Designing a minibinder against peptide deformylase

A tryptophan on a helix rich in arginine and lysine was the most distinctive residue of this site on an actinomycete peptide deformylase. All structures and binding effects described here were computed, and none was measured.

Target sequence: MRQSSIPGAHGRVRPLTLHGDPLLHTPCAEVTDFGPELARLVEDLFATMYAAQGVGLAANQVGESLRVFVYDCPDDENVRHVGHVINPRLAEKDGVVIRGPEGCLSLPGLEAGTERHDHAVVEGFTMTGDPVTVHGTGFFARCLQHECDHLEGRIYADHLTGWRHRKLMRQVARASWNP

Starting binder: EFEFEFKYKTAEELFNAIMEYMVIYLEEKGIASDKNNDLLEKLMKERYSELASITSSEEANKFIKEILKEVISN

Modelled complex:
């Protein structure tokens, strides 16, 4: 067993799908082929996430409309959680609703106070086809809800209303990455 | 000195319009922050019944002046 525990070590950094691209608003397809192409996608997602200094990344954020996400995310107790989920389902979303800072690699440099539950459970599969259950609290629960949203074609901006949504959209309109 | 224009049909629409106006005002003065925006929102909610009774630009601008004065003095 050689270096297989380093996520993204053999991955290629891929271009990020940015706000405005319809792919971010289209529900992703289920993965049905658990072969080498899926493993390559998972490695590329990790490499891309690290290059962009993120804590999570969904496949449609690199142009692949597939139900895959990766994460390397601390919880509120500074415990590091690292992994991937194929065909995730958000099985539980509960606990206290917290407004906390939330950003997205597809809206570079922007952040908004976003309400999320502080507990979440995601069920799905590993890239080898084994069942997996991921429990998250605090910031990690925010991450799990955020990534599951992406695969449903939703972004954190969709959780904002009123003046908070308008403020974020004004920032998007002025962002250097938005032509 | 405030030139907010009243033309909204609901208290909710007015709330969000005034909030956006004040948030932009703080940005232009270089004192915008999540803390200041949260304080603005808190004060707006505390005085929601007064806000809901506004029917003119003059009333809206007086209300805005009072809220901003309180936030800036903190």
């Amino acid at each position: 067993m050689r270096q297989s525990s380093i996520p993204g070590a053999h991955g290629r950094v891929r271009p990020l799908t940015l706000h405005g691209d319809p792919l971010l608003h289209t529900p992703c397809a289920e993965v049905t082929d658990f072969g080498p192409e899926l493993a390559r996608l998972v490695e590329d997602l990790f490499a891309t996430m690290y290059a962009a200094q993120g804590v999570g990344l969904a496949a449609n954020q690199v142009g692949e409309s597939l139900r895959v996400f990766v994460y390397d995310c601390p919880d509120d107790e500074n415990v590091r959680h690292v992994g991937h989920v194929i065909n995730p389902r958000l099985a539980e979303k509960d606990g206290v609703v917290i407004r906390g800072p939330e950003g997205c690699l597809s809206l570079p440099g922007l952040e908004a106070g976003t309400e999320r539950h502080d507990h979440a459970v995601v069920e799905g599969f590993t890239m080898t086809g084994d069942p997996v259950t991921v429990h998250g609290t605090g910031f990690f629960a925010r991450c799990l809800q955020h990534e599951c949203d992406h695969l449903e074609g939703r972004i954190y901006a969709d959780h904002l209303t009123g003046w908070r949504h308008r403020k974020l959209m004004r920032q998007v309109a002025r962002a250097s990455w938005n032509p | 000195e405030f030139e907010f224009e009243f033309k909204y049909k609901t208290a909710e629409e007015l709330f969000n319009a005034i909030m956006e106006y004040m948030v932009i005002y703080l940005e232009e003065k270089g004192i915008a922050s999540d803390k200041n925006n949260d304080l603005l929102e808190k004060l707006m909610k505390e005085r929601y019944s007064e806000l809901a009774s506004i029917t003119s630009s003059e009333e809206a601008n007086k209300f805005i002046k009072e809220i901003l004065k309180e936030v800036i003095s903190n």

The binder had 74 residues, so every higher residue number belongs to the target. The tryptophan, W163, was contacted by N16, M19 and V23 on the binder's first helix and by N37 and E41 on its second. Binder residues E20, E27, D38 and E41 formed salt bridges with target arginines. Each trial was compared with the baseline, the best design up to that point.

In trial 1, E20V with E27N was predicted to disfavor binding strongly. E20 had formed a salt bridge with the target's R166, and E27 with R170. Neither valine nor asparagine carries a charge to pair with arginine. The variant could not be placed reliably on the target, and the paired edits left the cause uncertain.

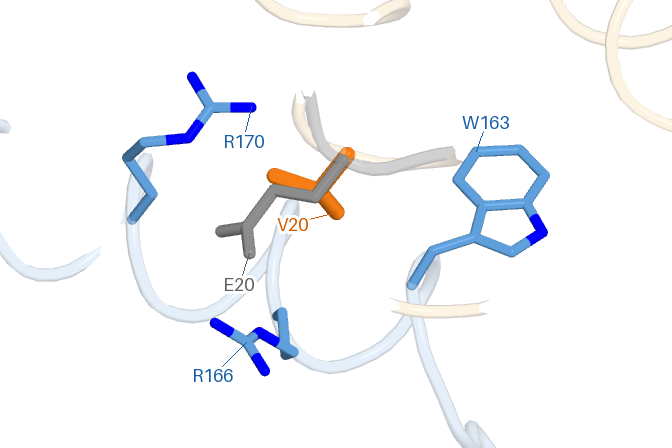
E20V near target W163, R166 and R170, overlaid on the baseline pose, with the old side chain gray, the new one orange and target residues blue. The close-ups each come from a single predicted structure, whose polar contacts are dashed; the discussion ignores those that don't recur across predictions.

With E27F, in trial 2, the target was expected to be held much more weakly. No dependable complex emerged, but this edit stood alone, suggesting that an aromatic ring could not replace the carboxylate that had paired with R170.

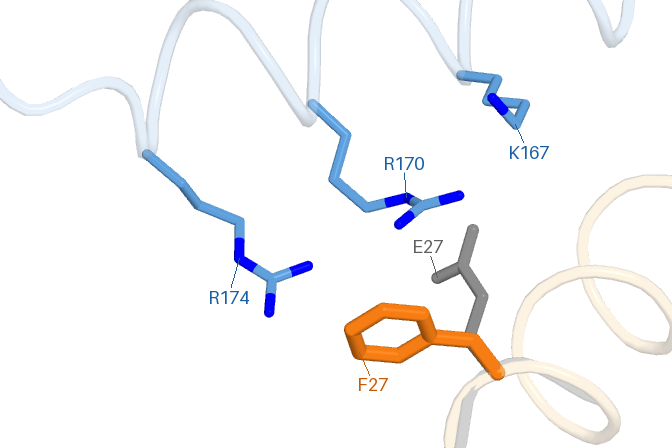
E27F overlaid on the baseline pose, near target K167, R170 and R174.

In trial 3, E20F with D34F left a much stronger predicted binder. F20 gave up the salt bridge to R166 but lay against R166, K167 and R170, whose long hydrocarbon stems can accommodate a ring. On the second helix, D34 had made no lasting contact, whereas F34 covered the target's P101, E111, A112 and G113. Either new contact patch could have contributed, and both edits entered the baseline.

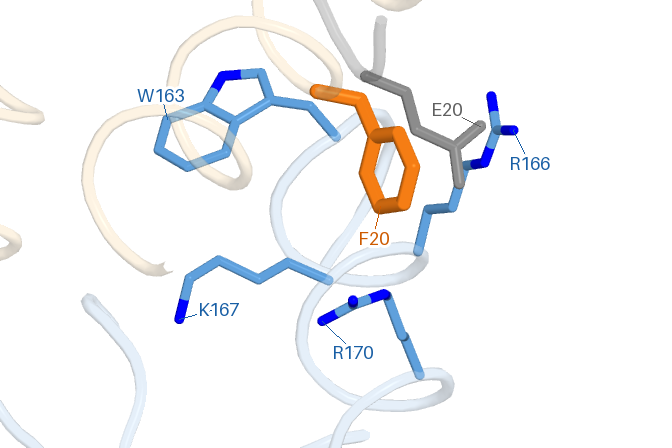
E20F beside target W163, R166, K167 and R170.

In trial 4, F15Y with E41Q heavily disfavored binding in the model. F15, on the first helix, had only grazed W163. E41 had packed against and hydrogen-bonded to W163 while forming salt bridges with R99 and R164. Its lost charge was the likelier cause, although the variant's position was uncertain and the added tyrosine hydroxyl could also have mattered.

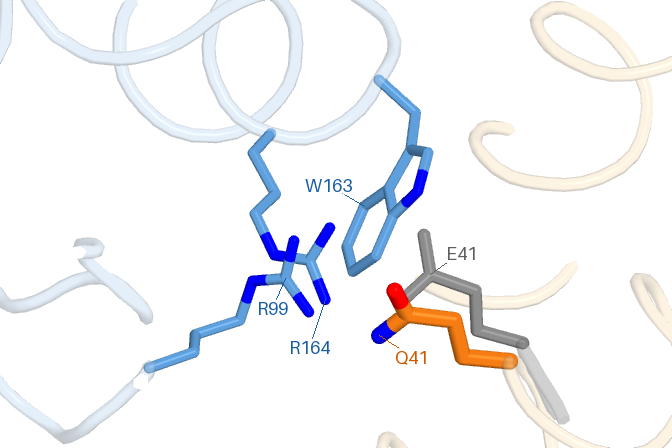
E41Q overlaid on the baseline pose, near target R99, W163 and R164.

With F34D and N37K, in trial 5, the predicted hold on the target became far weaker. The first edit removed the ring from the P101 patch. The second put a positive charge where N37 had brushed W163 and K167, plausibly repelling that target lysine. Without a credible bound structure, both explanations remained inferences.

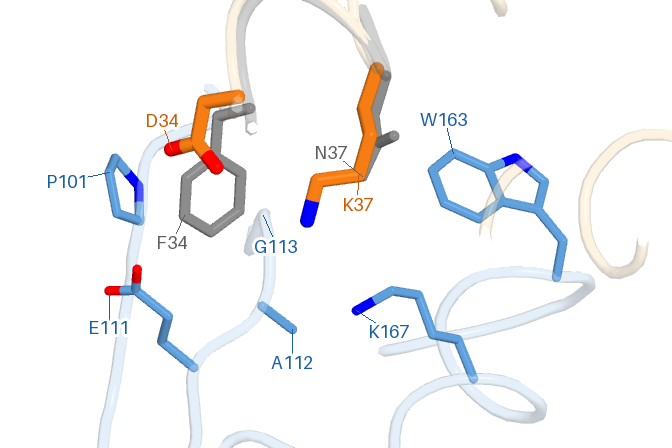
F34D and N37K overlaid on the baseline pose, near target P101, E111, A112, G113, W163 and K167.

In trial 6, N16Q left a binder predicted to be about equally good. The longer amide kept the hydrogen bond to the W163 backbone but no longer rested on G162, so that contact seemed dispensable. The baseline kept N16.

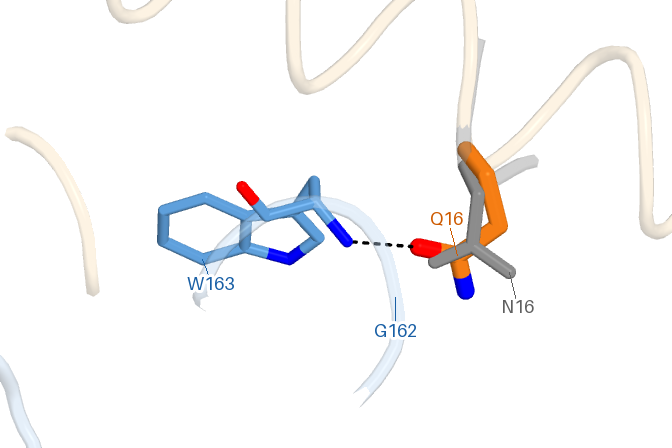
N16Q beside target G162 and W163.

In trial 7, D38E on the second helix was predicted to favor binding. Aspartate had paired only with R164, whereas glutamate, one methylene longer, also reached R99. Meanwhile, the binder's F34 shifted from E111 and A112 toward R99 and G100. Greater reach with the same charge probably explained the gain, and E38 joined the baseline.

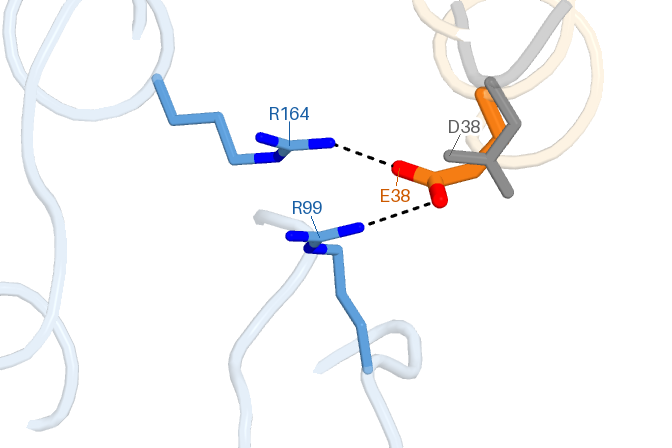
D38E beside target R99 and R164.

With F20G, in trial 8, the target was held far less tightly in the model. Glycine made only a glancing contact with W163, leaving behind the ring's packing on R166, K167 and R170. Elsewhere, the binder's E28 lost a salt bridge to R170, and F34 lost touch with R99. This single edit supported the value of the ring, although glycine may also have destabilized the helix.

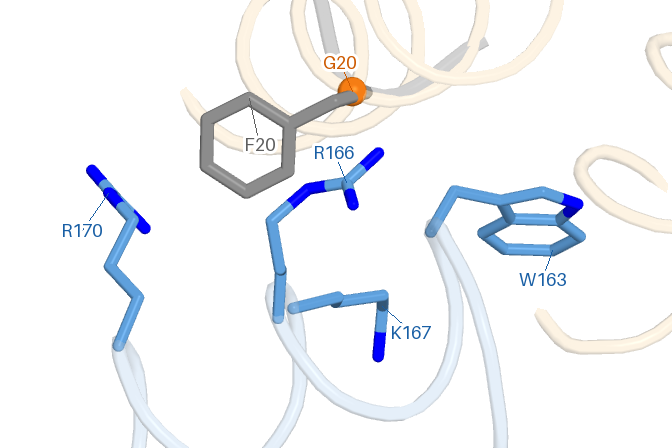
F20G beside target W163, R166, K167 and R170.

In trial 9, M19L with E38Q left a far weaker predicted binder. Flexible M19 had rested on W163, where branched leucine might fit differently. Glutamine kept the length of E38 but lacked its charge for R99 and R164. No trustworthy arrangement was found, and the effects could not be separated.

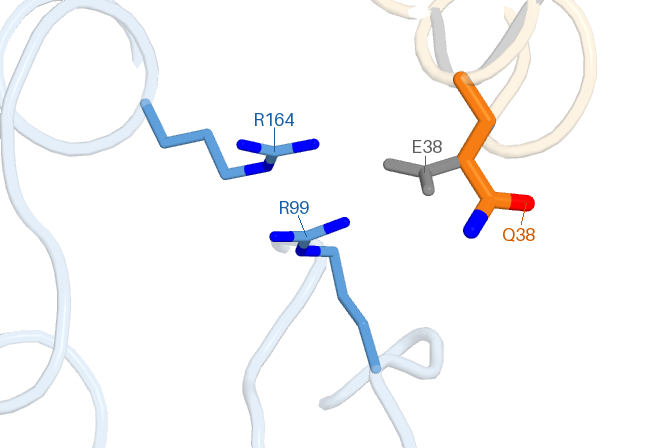
E38Q overlaid on the baseline pose, near target R99 and R164.

In trial 10, I24W with F34Q sharply disfavored computed binding. On the first helix, W24 packed against R170 as isoleucine had, but Q34 made no persistent contact with the target. The binder also lost the E27 hydrogen bond to Q171 and the E28–R170 and E38–R99 salt bridges. Both the missing ring and the bulkier tryptophan were plausible causes.

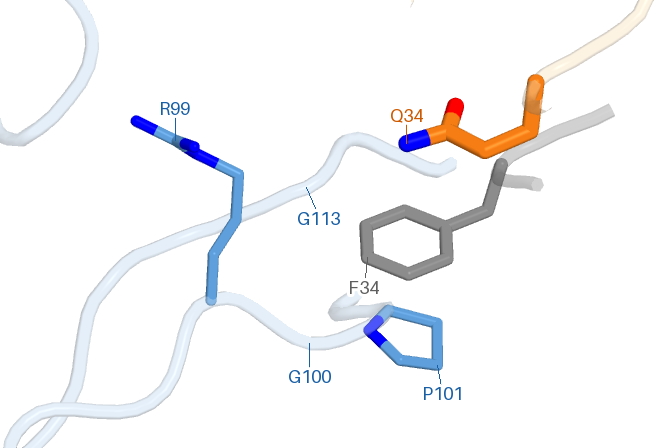
F34Q near target R99, G100, P101 and G113.

With M19L and E27Q, in trial 11, the expected hold on the target weakened greatly. Glutamine could not reproduce the salt bridge from E27 to R170, and leucine again altered a contact with W163. The bound position was unresolved. Since M19L was never tried alone, its own effect stayed unknown.

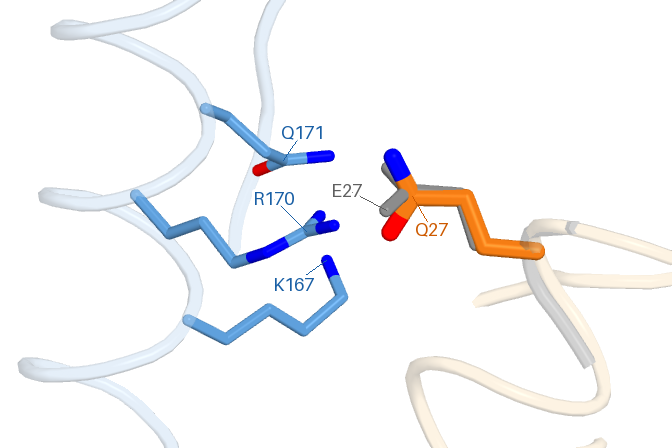
E27Q overlaid on the baseline pose, near target K167, R170 and Q171.

In trial 12, F34H with E38N left a weaker predicted binder. H34 moved off the patch around P101 to lie against E111 and A112, hydrogen-bonding to E111. Short, neutral N38 only skimmed R164, with no salt bridge there or to R99. The E27–Q171 and E28–R170 contacts also disappeared, and the new hydrogen bond apparently did not compensate.

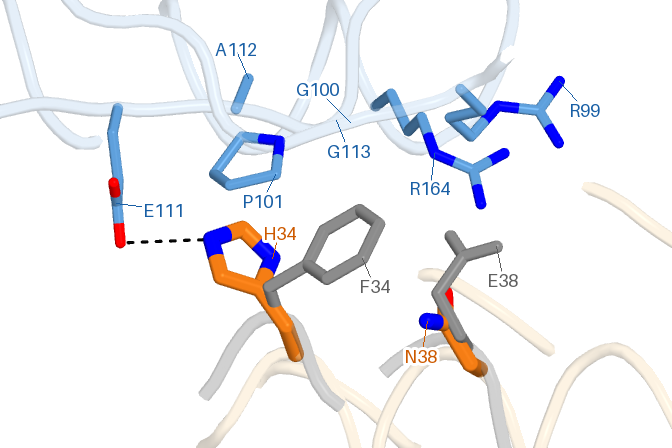
F34H and E38N near target R99, G100, P101, E111, A112, G113 and R164.

In trial 13, F20A with E27D was computed to disfavor binding severely. Alanine retained packing only on R166. Aspartate kept the hydrogen bond to Q171 but lost the salt bridge to R170, while the binder's E28 switched from R170 to R174. Both side chains seemed too short to engage R170, though their separate costs were unknown.

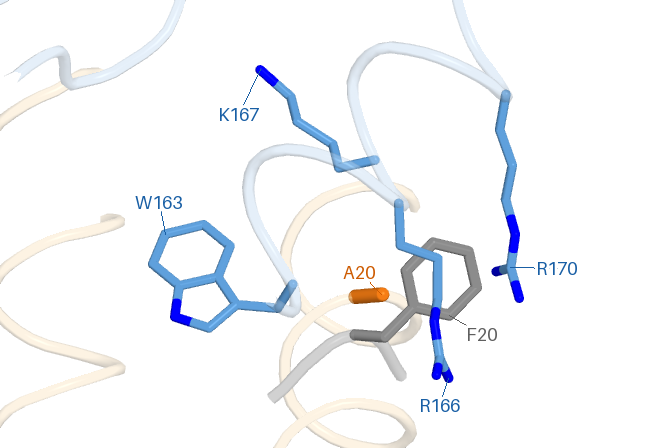
F20A near target W163, R166, K167 and R170.

With I18L and N37E, in trial 14, the target was predicted to be held more tightly. Position 18, on the first helix, had no stable target contact before or after. E37 preserved the packing on W163 and added a salt bridge to K167. That made it the likelier contributor, although an effect of leucine within the binder could not be excluded. Both edits were carried forward.

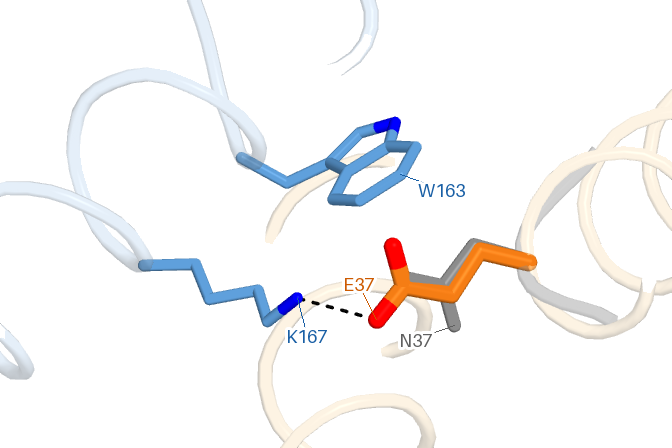
N37E beside target W163 and K167.

In trial 15, V23A with F34K left a much weaker binder in the model. Alanine still touched K167 but no longer reached W163, and K34 left the P101 patch, making only faint contact with E111. The binder's E27 gained a salt bridge to K167, but E38 lost its pairing with R99 and R164, and E41 its hydrogen bond to W163. Removing nonpolar packing on both helices probably loosened the surrounding contacts.

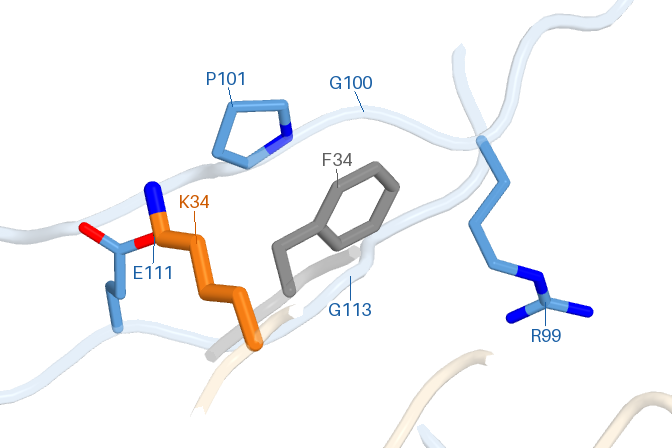
F34K near target R99, G100, P101, E111 and G113.

The best design overall came from trial 14 and carried I18L, E20F, D34F, N37E and D38E. It had a confidently modelled interface and was predicted to bind far better than the starting binder.

Final binder: EFEFEFKYKTAEELFNALMFYMVIYLEEKGIASFKNEELLEKLMKERYSELASITSSEEANKFIKEILKEVISN

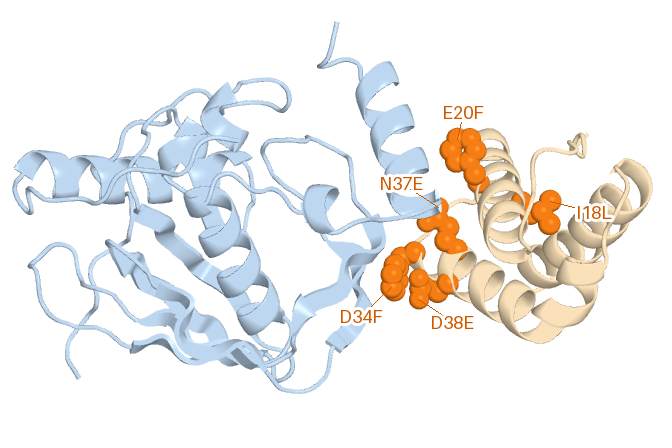
The final complex, with the target pale blue, the binder pale orange and side chains that differ from the start shown as orange spheres.

The predictions favored nonpolar packing combined with well-placed negative charge. On the binder, that meant phenylalanine at 20 against the stems of R166, K167 and R170, and another at 34 over R99, G100, P101 and G113. M19 and V23 packed on W163 and I24 on R170, while either asparagine or glutamine at 16 served the W163 backbone. Glutamate was favored at 27 for R170, at 37 for K167, and at 38 and 41 for R99 and R164, with E28 also pairing with R170.

The changes to avoid, on these predictions, were small residues at 20, polar or charged ones at 34, lysine at 37, and shortening or neutralizing the glutamates at 27, 38 and 41. Much of that evidence came from paired edits, and the clearest single-edit support was for F20, E27 and E38.